The surface covered by the starting nanobody was a stretch of helix and the neighbouring strand of a YCII-related domain-containing protein from Chlorellaceae, together with the turn that joins them. It offered a mixture of charged side chains, hydrophobic patches and accessible backbone. Binding was never measured: every structure and effect described here came from a computational prediction.

Target sequence: MQASAASGNTYHVLQYKFVPDMETKRAPVRQAHLDYLKNLADEKKLAMGGALVEPLDSSLLIFRNISKEEVEKIAVEDPYTKGDLVAEWTVRRYMRVVGDAE

Starting nanobody: QVQLVESGGGLVQAGGSLRLSCAASGYAFKFISIGWFRQAPGKEREGVAAMRTKDGSTLYADSVKGRFTISRDKGKNTVYLQMDSLKPEDTATYYCAALGGRLSGSTADHWGQGTQVTVSS

The predicted pose of the binder on its target:
């Protein structure tokens, strides 16, 4: 199947819902998680990544030009998931209408 | 890489029992949970039961609580749904699914082909 004729890029959103007390619980693995995300950004796979704060209870990670299955693998292998800090994750296809997220 | 195959459906009288099986790939057990969903004709697919892969804790829809039991055979990559005290309203296609979280009717990412359960009055 050909990529979208309008943009050429495809996007998926990975959302995490964190466990309670995430700010304290993430301390021993946070640097590993940040390094993990940095590598994905360096590979041009992660377009934007961050956490929702006040409270720190969820994360939004936007990926480009990789399949849903690859994003699921990324979620499974994330140091946060391996550390039991992620209560739930979901992956959905995302249509970029506006914004400069290349 | 995620593979799920359901079996064990059939026709049963109200009040009877069935046990469904889900043969799941090893990678499916790396998801947060594995669960059962069902869909009756003309209705939305709904979550029935789920088991967290790391600790085996379970969650059930209110409509099946106390009648259905989800379990796992750790020596085999198989998840079961024991269905007791069946009612005609349990008639549906039952699906095994790998989930990134809690039991949710429309959000499961990987599904088996389904197995039909028909409960006659």

Residues are numbered sequentially along each chain, not by an antibody scheme. At the outset, the binder's CDR1 lay across helix and strand, with Lys30 on the target's Val76, Phe31 against Glu72 and Trp89, and Ile32 against Val86, Glu88 and Trp89. From CDR2, Arg52 and Lys54 formed salt bridges with the target's Asp84, while CDR3 reached the strand and the near end of the helix. Each design was built on the best so far, the incumbent, and compared with it.

The first design combined G100P and G101S in CDR3 and came out far behind in the prediction. The binder's Gly100 had made a backbone-to-backbone hydrogen bond with the target's Trp89, and Gly101 had just brushed Ala87, Glu88 and Trp89. After the swaps, the nanobody could not be placed reliably. Proline lacks an amide hydrogen and restricts the backbone, which could have spoiled that pairing, though serine may have contributed too.

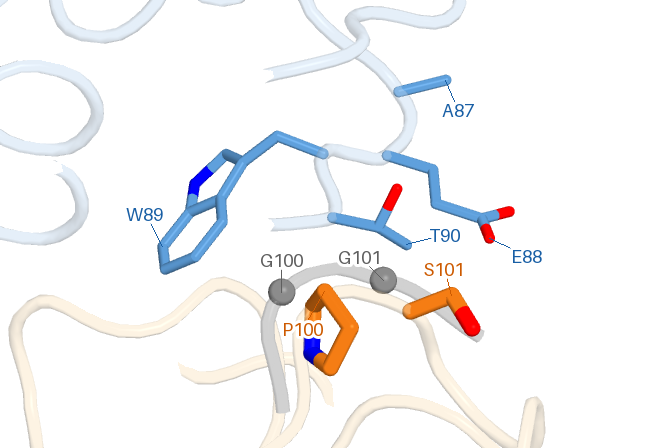
G100P and G101S overlaid on the earlier pose by the target's Ala87 to Thr90, with old side chains gray, new ones orange and target residues blue. These views use one predicted model apiece and draw its polar contacts as dashes; the description keeps to bonds found in a majority of the models.

G101I, tried alone, also fell far behind, with no dependable pose. Since the glycine had made only glancing contact with the target strand, its value probably lay in its small size or its backbone freedom, neither of which a β-branched isoleucine could supply.

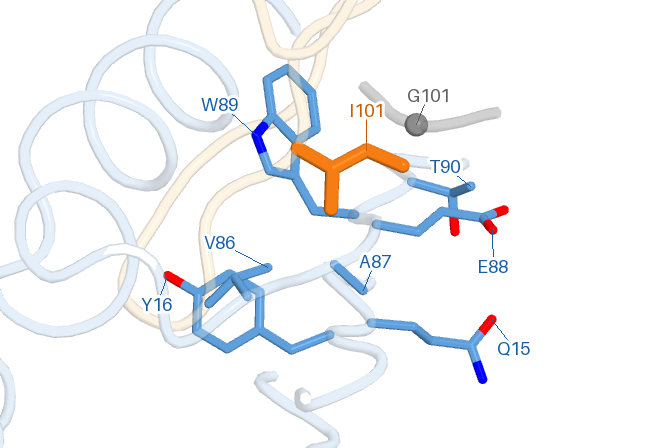
G101I overlaid on the earlier pose, near the target's Gln15, Tyr16 and Val86 to Thr90.

Pairing Y27S in CDR1 with K54N in CDR2 put the design far behind. Tyr27 had grazed the target's Lys73 and Val76, while Lys54 had both bridged to Asp84 and hydrogen-bonded to the backbone of Thr81. The shorter, neutral asparagine could not make a salt bridge, a plausible cost, but the pose was uncertain and the two swaps could not be separated.

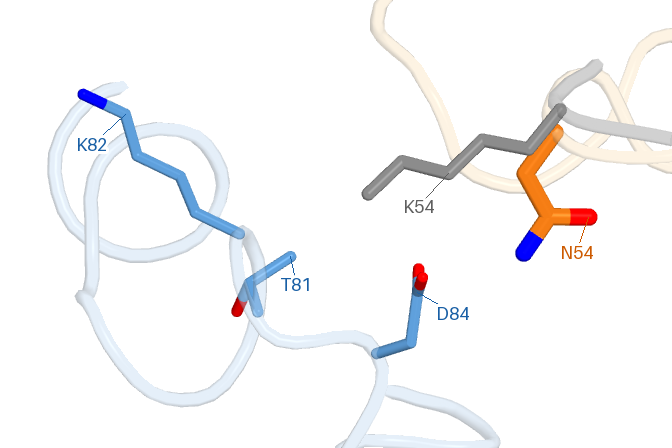
K54N overlaid on the earlier pose, with the target's Thr81, Lys82 and Asp84.

With Y27Q and G101Y, the prediction again came out far behind the starting nanobody. Light contacts with the target's helix and strand gave way to an unresolved placement. A large ring in place of Gly101 fitted the suspicion raised by isoleucine, so little could be concluded about glutamine at 27.

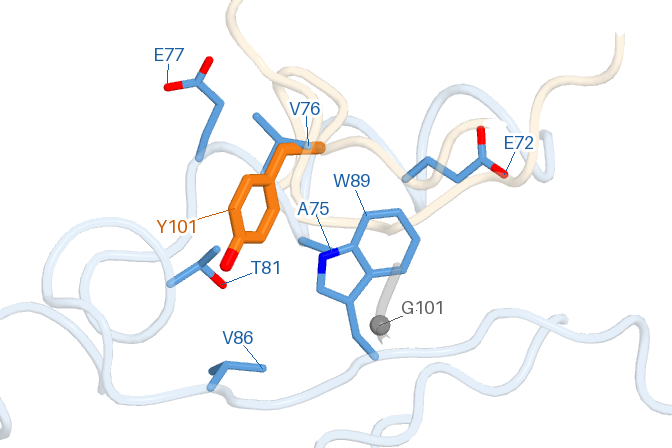
G101Y overlaid on the earlier pose, among target residues including Val76, Val86 and Trp89.

The CDR3 swaps G105L and D109Q came out ahead, and this design became the incumbent. Neither glycine nor leucine at 105 touched the target consistently. Asp109 had formed a salt bridge with the target's Lys68, but had also sat close to the negative charge of Glu72. Gln109 made a backbone hydrogen bond to Lys68, rested against Trp89 and Thr90, and hydrogen-bonded to the backbone of Val91. A longer, neutral amide seemed to suit this spot, avoiding repulsion while reaching the strand, although the pair alone could not establish that. Elsewhere, the binder's Arg102 settled against Glu88 and His110 against Glu69, while Ile32 lost Val86.

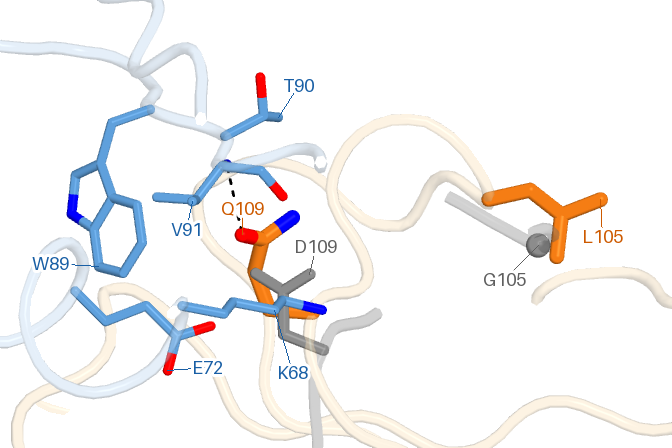
D109Q and G105L, with the target's Lys68, Glu72 and Trp89 to Val91.

F31I together with G100F landed far behind the new incumbent. Phe31 had lain against the target's Glu72 and Trp89, and Gly100 had paired with the backbone of that same tryptophan. The variant had no trustworthy pose, and either removing one ring or introducing the other could have been responsible.

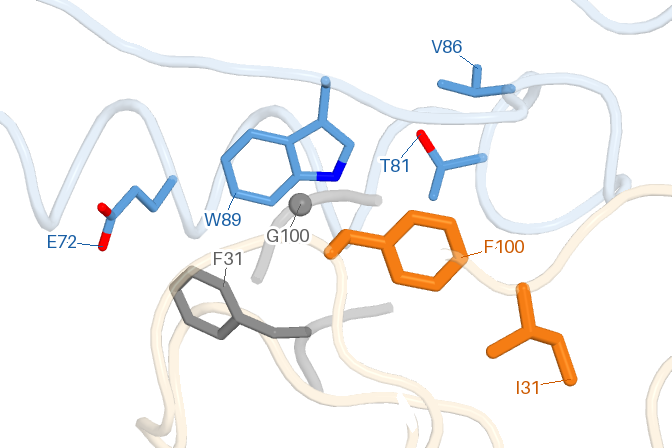
G100F and F31I, with the target's Glu72, Thr81, Val86 and Trp89.

The single swap Y27M came out ahead in the prediction and was carried forward. In the incumbent, Tyr27 had rested on the target's Lys73 and Val76; methionine kept both and added Glu72. Its flexible, nonpolar chain may have followed the helix surface better than a rigid ring, since lysine and glutamate both offer aliphatic stems to lie against. The binder's Lys54 also regained its hydrogen bond to the Thr81 backbone, though it lost close packing with Asp84, and His110 slipped off Glu69.

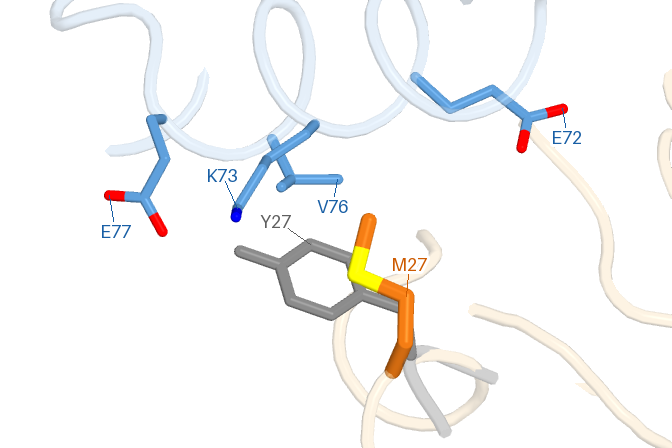
Y27M beside the target's Glu72, Lys73, Val76 and Glu77.

A design carrying R102V and T107V finished far behind. Arg102 had lain against the target's Glu88 and formed a salt bridge with it, despite the nearby positive charge of Lys17, and Thr107 had touched the same glutamate. Two valines removed both a charge and a hydroxyl from beside this acidic residue, but with no settled pose the cause remained open.

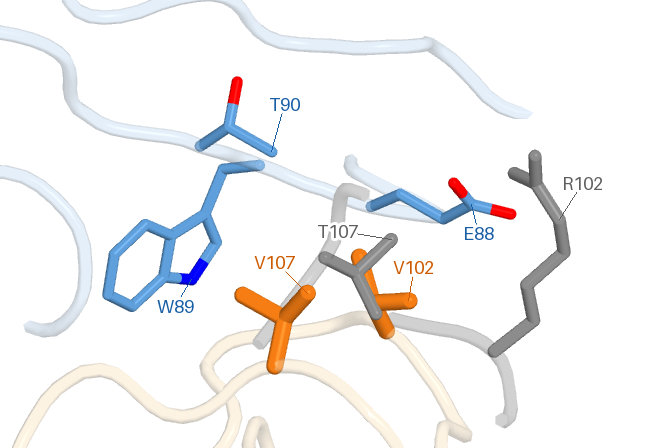
R102V and T107V, with the target's Glu88, Trp89 and Thr90.

On its own, G100E came out far behind, and the complex could no longer be modelled with confidence. Here the loss belonged to position 100 alone. A backbone hydrogen bond to the target's Trp89 required the two chains to approach closely, which probably left little room for a side chain, charged or otherwise.

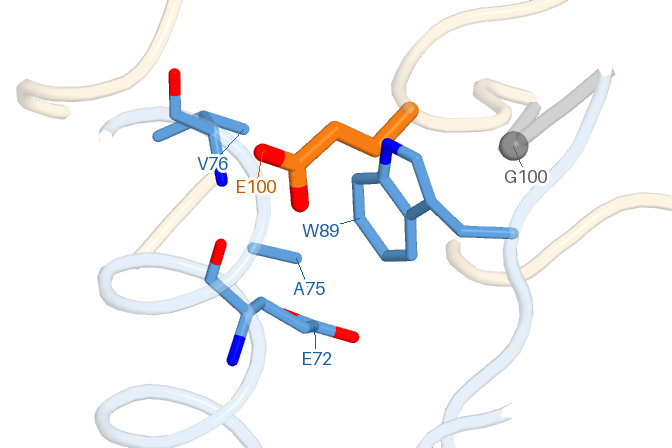
G100E overlaid on the earlier pose, near the target's Glu72, Ala75, Val76 and Trp89.

S104R came out about level with the incumbent and was not kept. The serine had made no lasting contact, whereas arginine formed a salt bridge with the target's Glu88 and also approached Lys17. Attraction and repulsion may have cancelled, or an exposed ion pair may simply have been worth little.

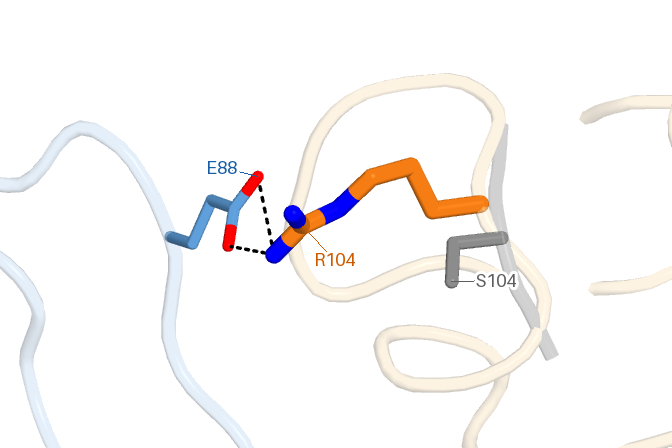
S104R with the target's Glu88.

Combining G100M with R102N left the design far behind. The swaps fell on the glycine paired with the target's Trp89 and the arginine bridged to Glu88, and no convincing pose emerged. Crowding at 100 would have been explanation enough, so this said little about asparagine at 102.

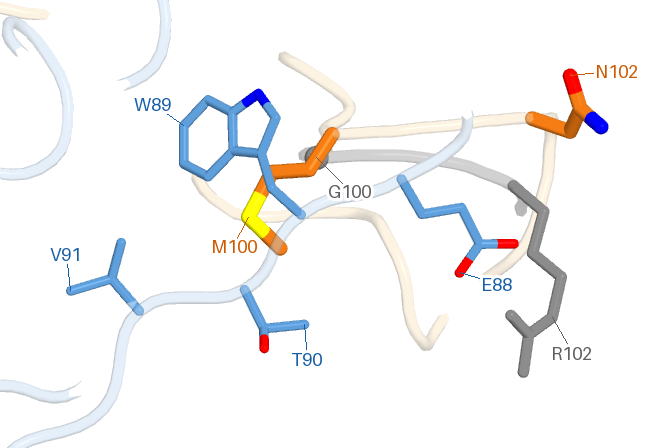
G100M and R102N, with the target's Glu88 to Val91.

K30L with R102I came out ahead and took over as the incumbent. Leucine lay on the target's Val76 as lysine had, but offered a wholly nonpolar partner for it. Ile102 had no persistent target contact, so both the salt bridge to Glu88 and the unfavourable approach to Lys17 disappeared. Either swap could have supplied the gain, but that bridge was evidently dispensable, which made its loss a weak explanation for the earlier results at 102. The binder's Lys54 and His110 recovered their packing with Asp84 and Glu69, respectively, while Met27 lost Val76.

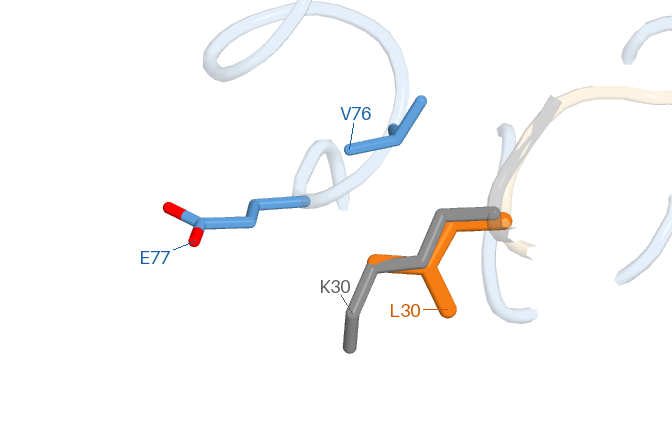
K30L beside the target's Val76 and Glu77.

The pair F31G and S106I fell far behind in the prediction, without a reliable placement. Ser106 had only skimmed the target's Thr90, whereas Phe31 had spanned Glu72 on the helix and Trp89 on the strand. Deleting the ring looked the likelier cause, although the isoleucine was not tested separately.

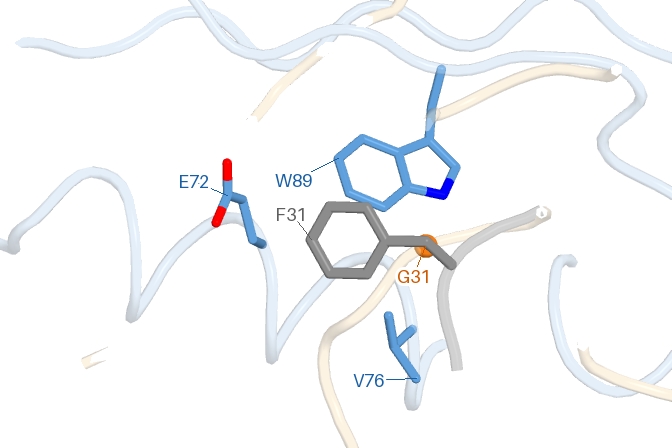
F31G, with the target's Glu72, Val76 and Trp89.

G100V by itself came out far behind as well. Where glycine had hydrogen-bonded to the backbone of the target's Trp89, valine yielded no well-defined complex. Because it was uncharged and modest in size, the result suggested that the trouble with glutamate had gone beyond charge, and that this position needed glycine's compactness or flexibility.

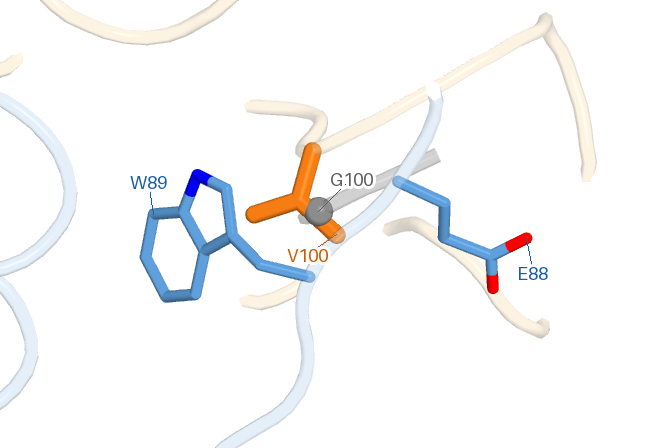
G100V, with the target's Glu88 and Trp89.

Two conservative swaps in CDR1, L30V and F31L, put the design far behind. The shorter Val30 scarcely reached the target's Val76, and Leu31 held on to Trp89 but lost Glu72. The binder's His110 also let go of Glu69. Both new side chains were hydrophobic, so the likely problem was reach and shape, though how the loss divided between them was unknown.

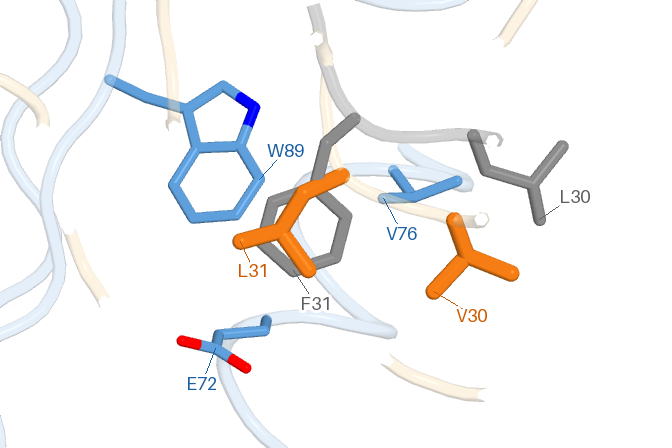
F31L and L30V, with the target's Glu72, Val76 and Trp89.

G100Q and T107L together came out far behind, with the pose undetermined. Thr107 had been lying against the target's Glu88 and Thr90, next to where Gly100 paired with Trp89. As every other replacement of that glycine had fared similarly, the effect of leucine at 107 could not be read.

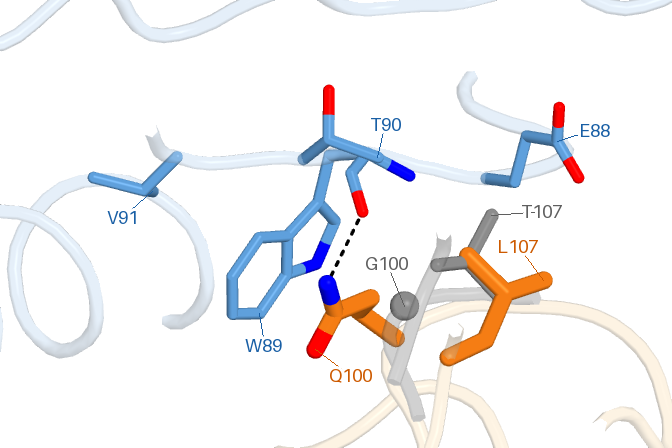
G100Q and T107L, with the target's Glu88 to Val91.

The reversion Q109D came out far behind the incumbent. Aspartate restored the salt bridge with the target's Lys68, along with the uncomfortable proximity to Glu72. It gave up the glutamine's hydrogen bonds and its contacts with Trp89, Thr90 and Val91, and the binder's His110 lost Glu69. With Leu105 still present, this isolated position 109 and supported the view that glutamine had driven the earlier gain.

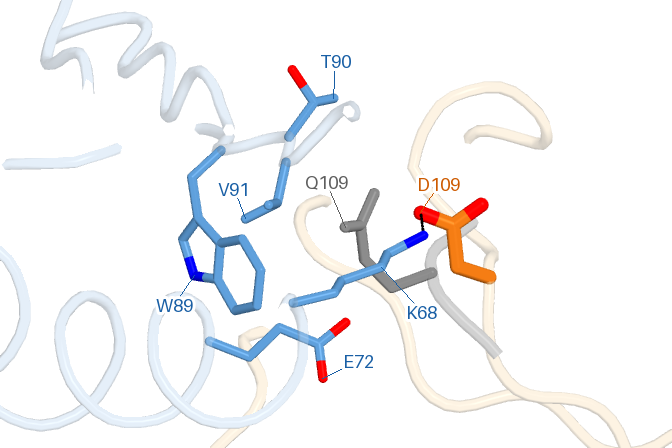
Q109D, with the target's Lys68, Glu72 and Trp89 to Val91.

Introducing M27H and I32F left the prediction far behind. Met27 had lain along the target's Glu72 and Lys73; histidine touched Glu69 and Lys73 and hydrogen-bonded to Glu72. Phe32, however, lost the isoleucine's contact with Trp89 and only brushed Ala87, while the binder's Lys54 lost its packing with Asp84. The ring may have been the wrong shape for the space beside the tryptophan, but neither swap was isolated, and the new hydrogen bond did not rescue the pair.

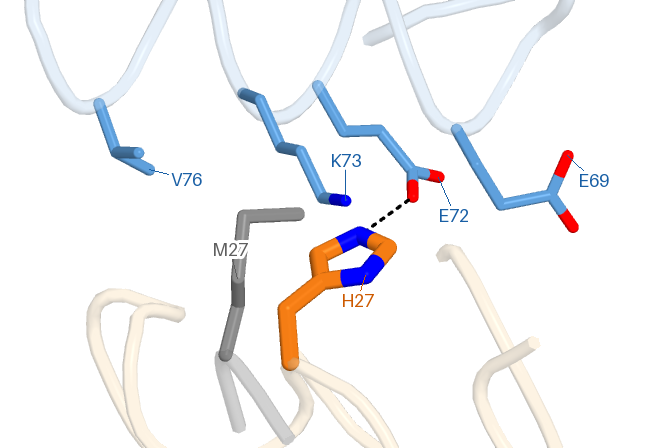
M27H beside the target's Glu69, Glu72, Lys73 and Val76.

The best design overall therefore carried Y27M, K30L, R102I, G105L and D109Q. It came out far ahead of the starting nanobody in the prediction, with a confidently modelled interface.

Final nanobody: QVQLVESGGGLVQAGGSLRLSCAASGMAFLFISIGWFRQAPGKEREGVAAMRTKDGSTLYADSVKGRFTISRDKGKNTVYLQMDSLKPEDTATYYCAALGGILSLSTAQHWGQGTQVTVSS

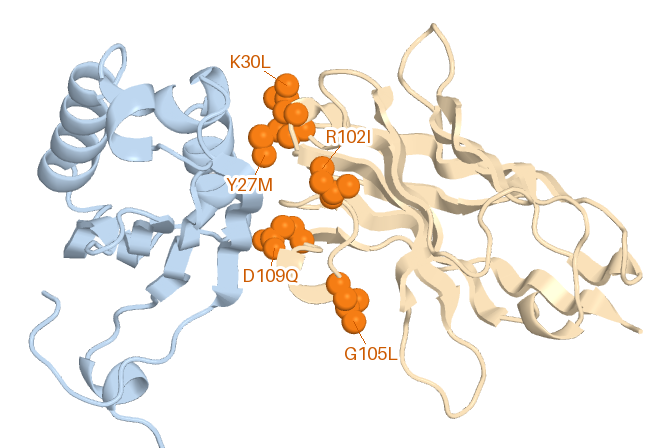
The whole final complex, with the target pale blue, the binder pale orange and side chains that differ from the start as orange spheres.

For this target, the predictions favored a binder built around the target's Trp89. That meant glycine at binder position 100 to pair with its backbone, with Phe31 and Ile32 against it, and glycine retained at 101. They favored neutral glutamine at 109, linking Lys68 to the strand as far as Val91, over an aspartate close to Glu72. Along the helix, the preferred arrangement was flexible methionine at 27, leucine at 30 on Val76, and His110 against Glu69 and Glu72. Lys54 on the target's Thr81 and Asp84, and Thr107 on Glu88 and Thr90, completed the interface, though neither was varied alone. The changes to avoid were side chains at 100 or 101, an acid at 109 and, less certainly, smaller residues at 30 and 31 or a ring at 32. Salt bridges to the target's Glu88 brought no evident predicted benefit; close backbone pairing and well-fitted neutral side chains appeared to count for more.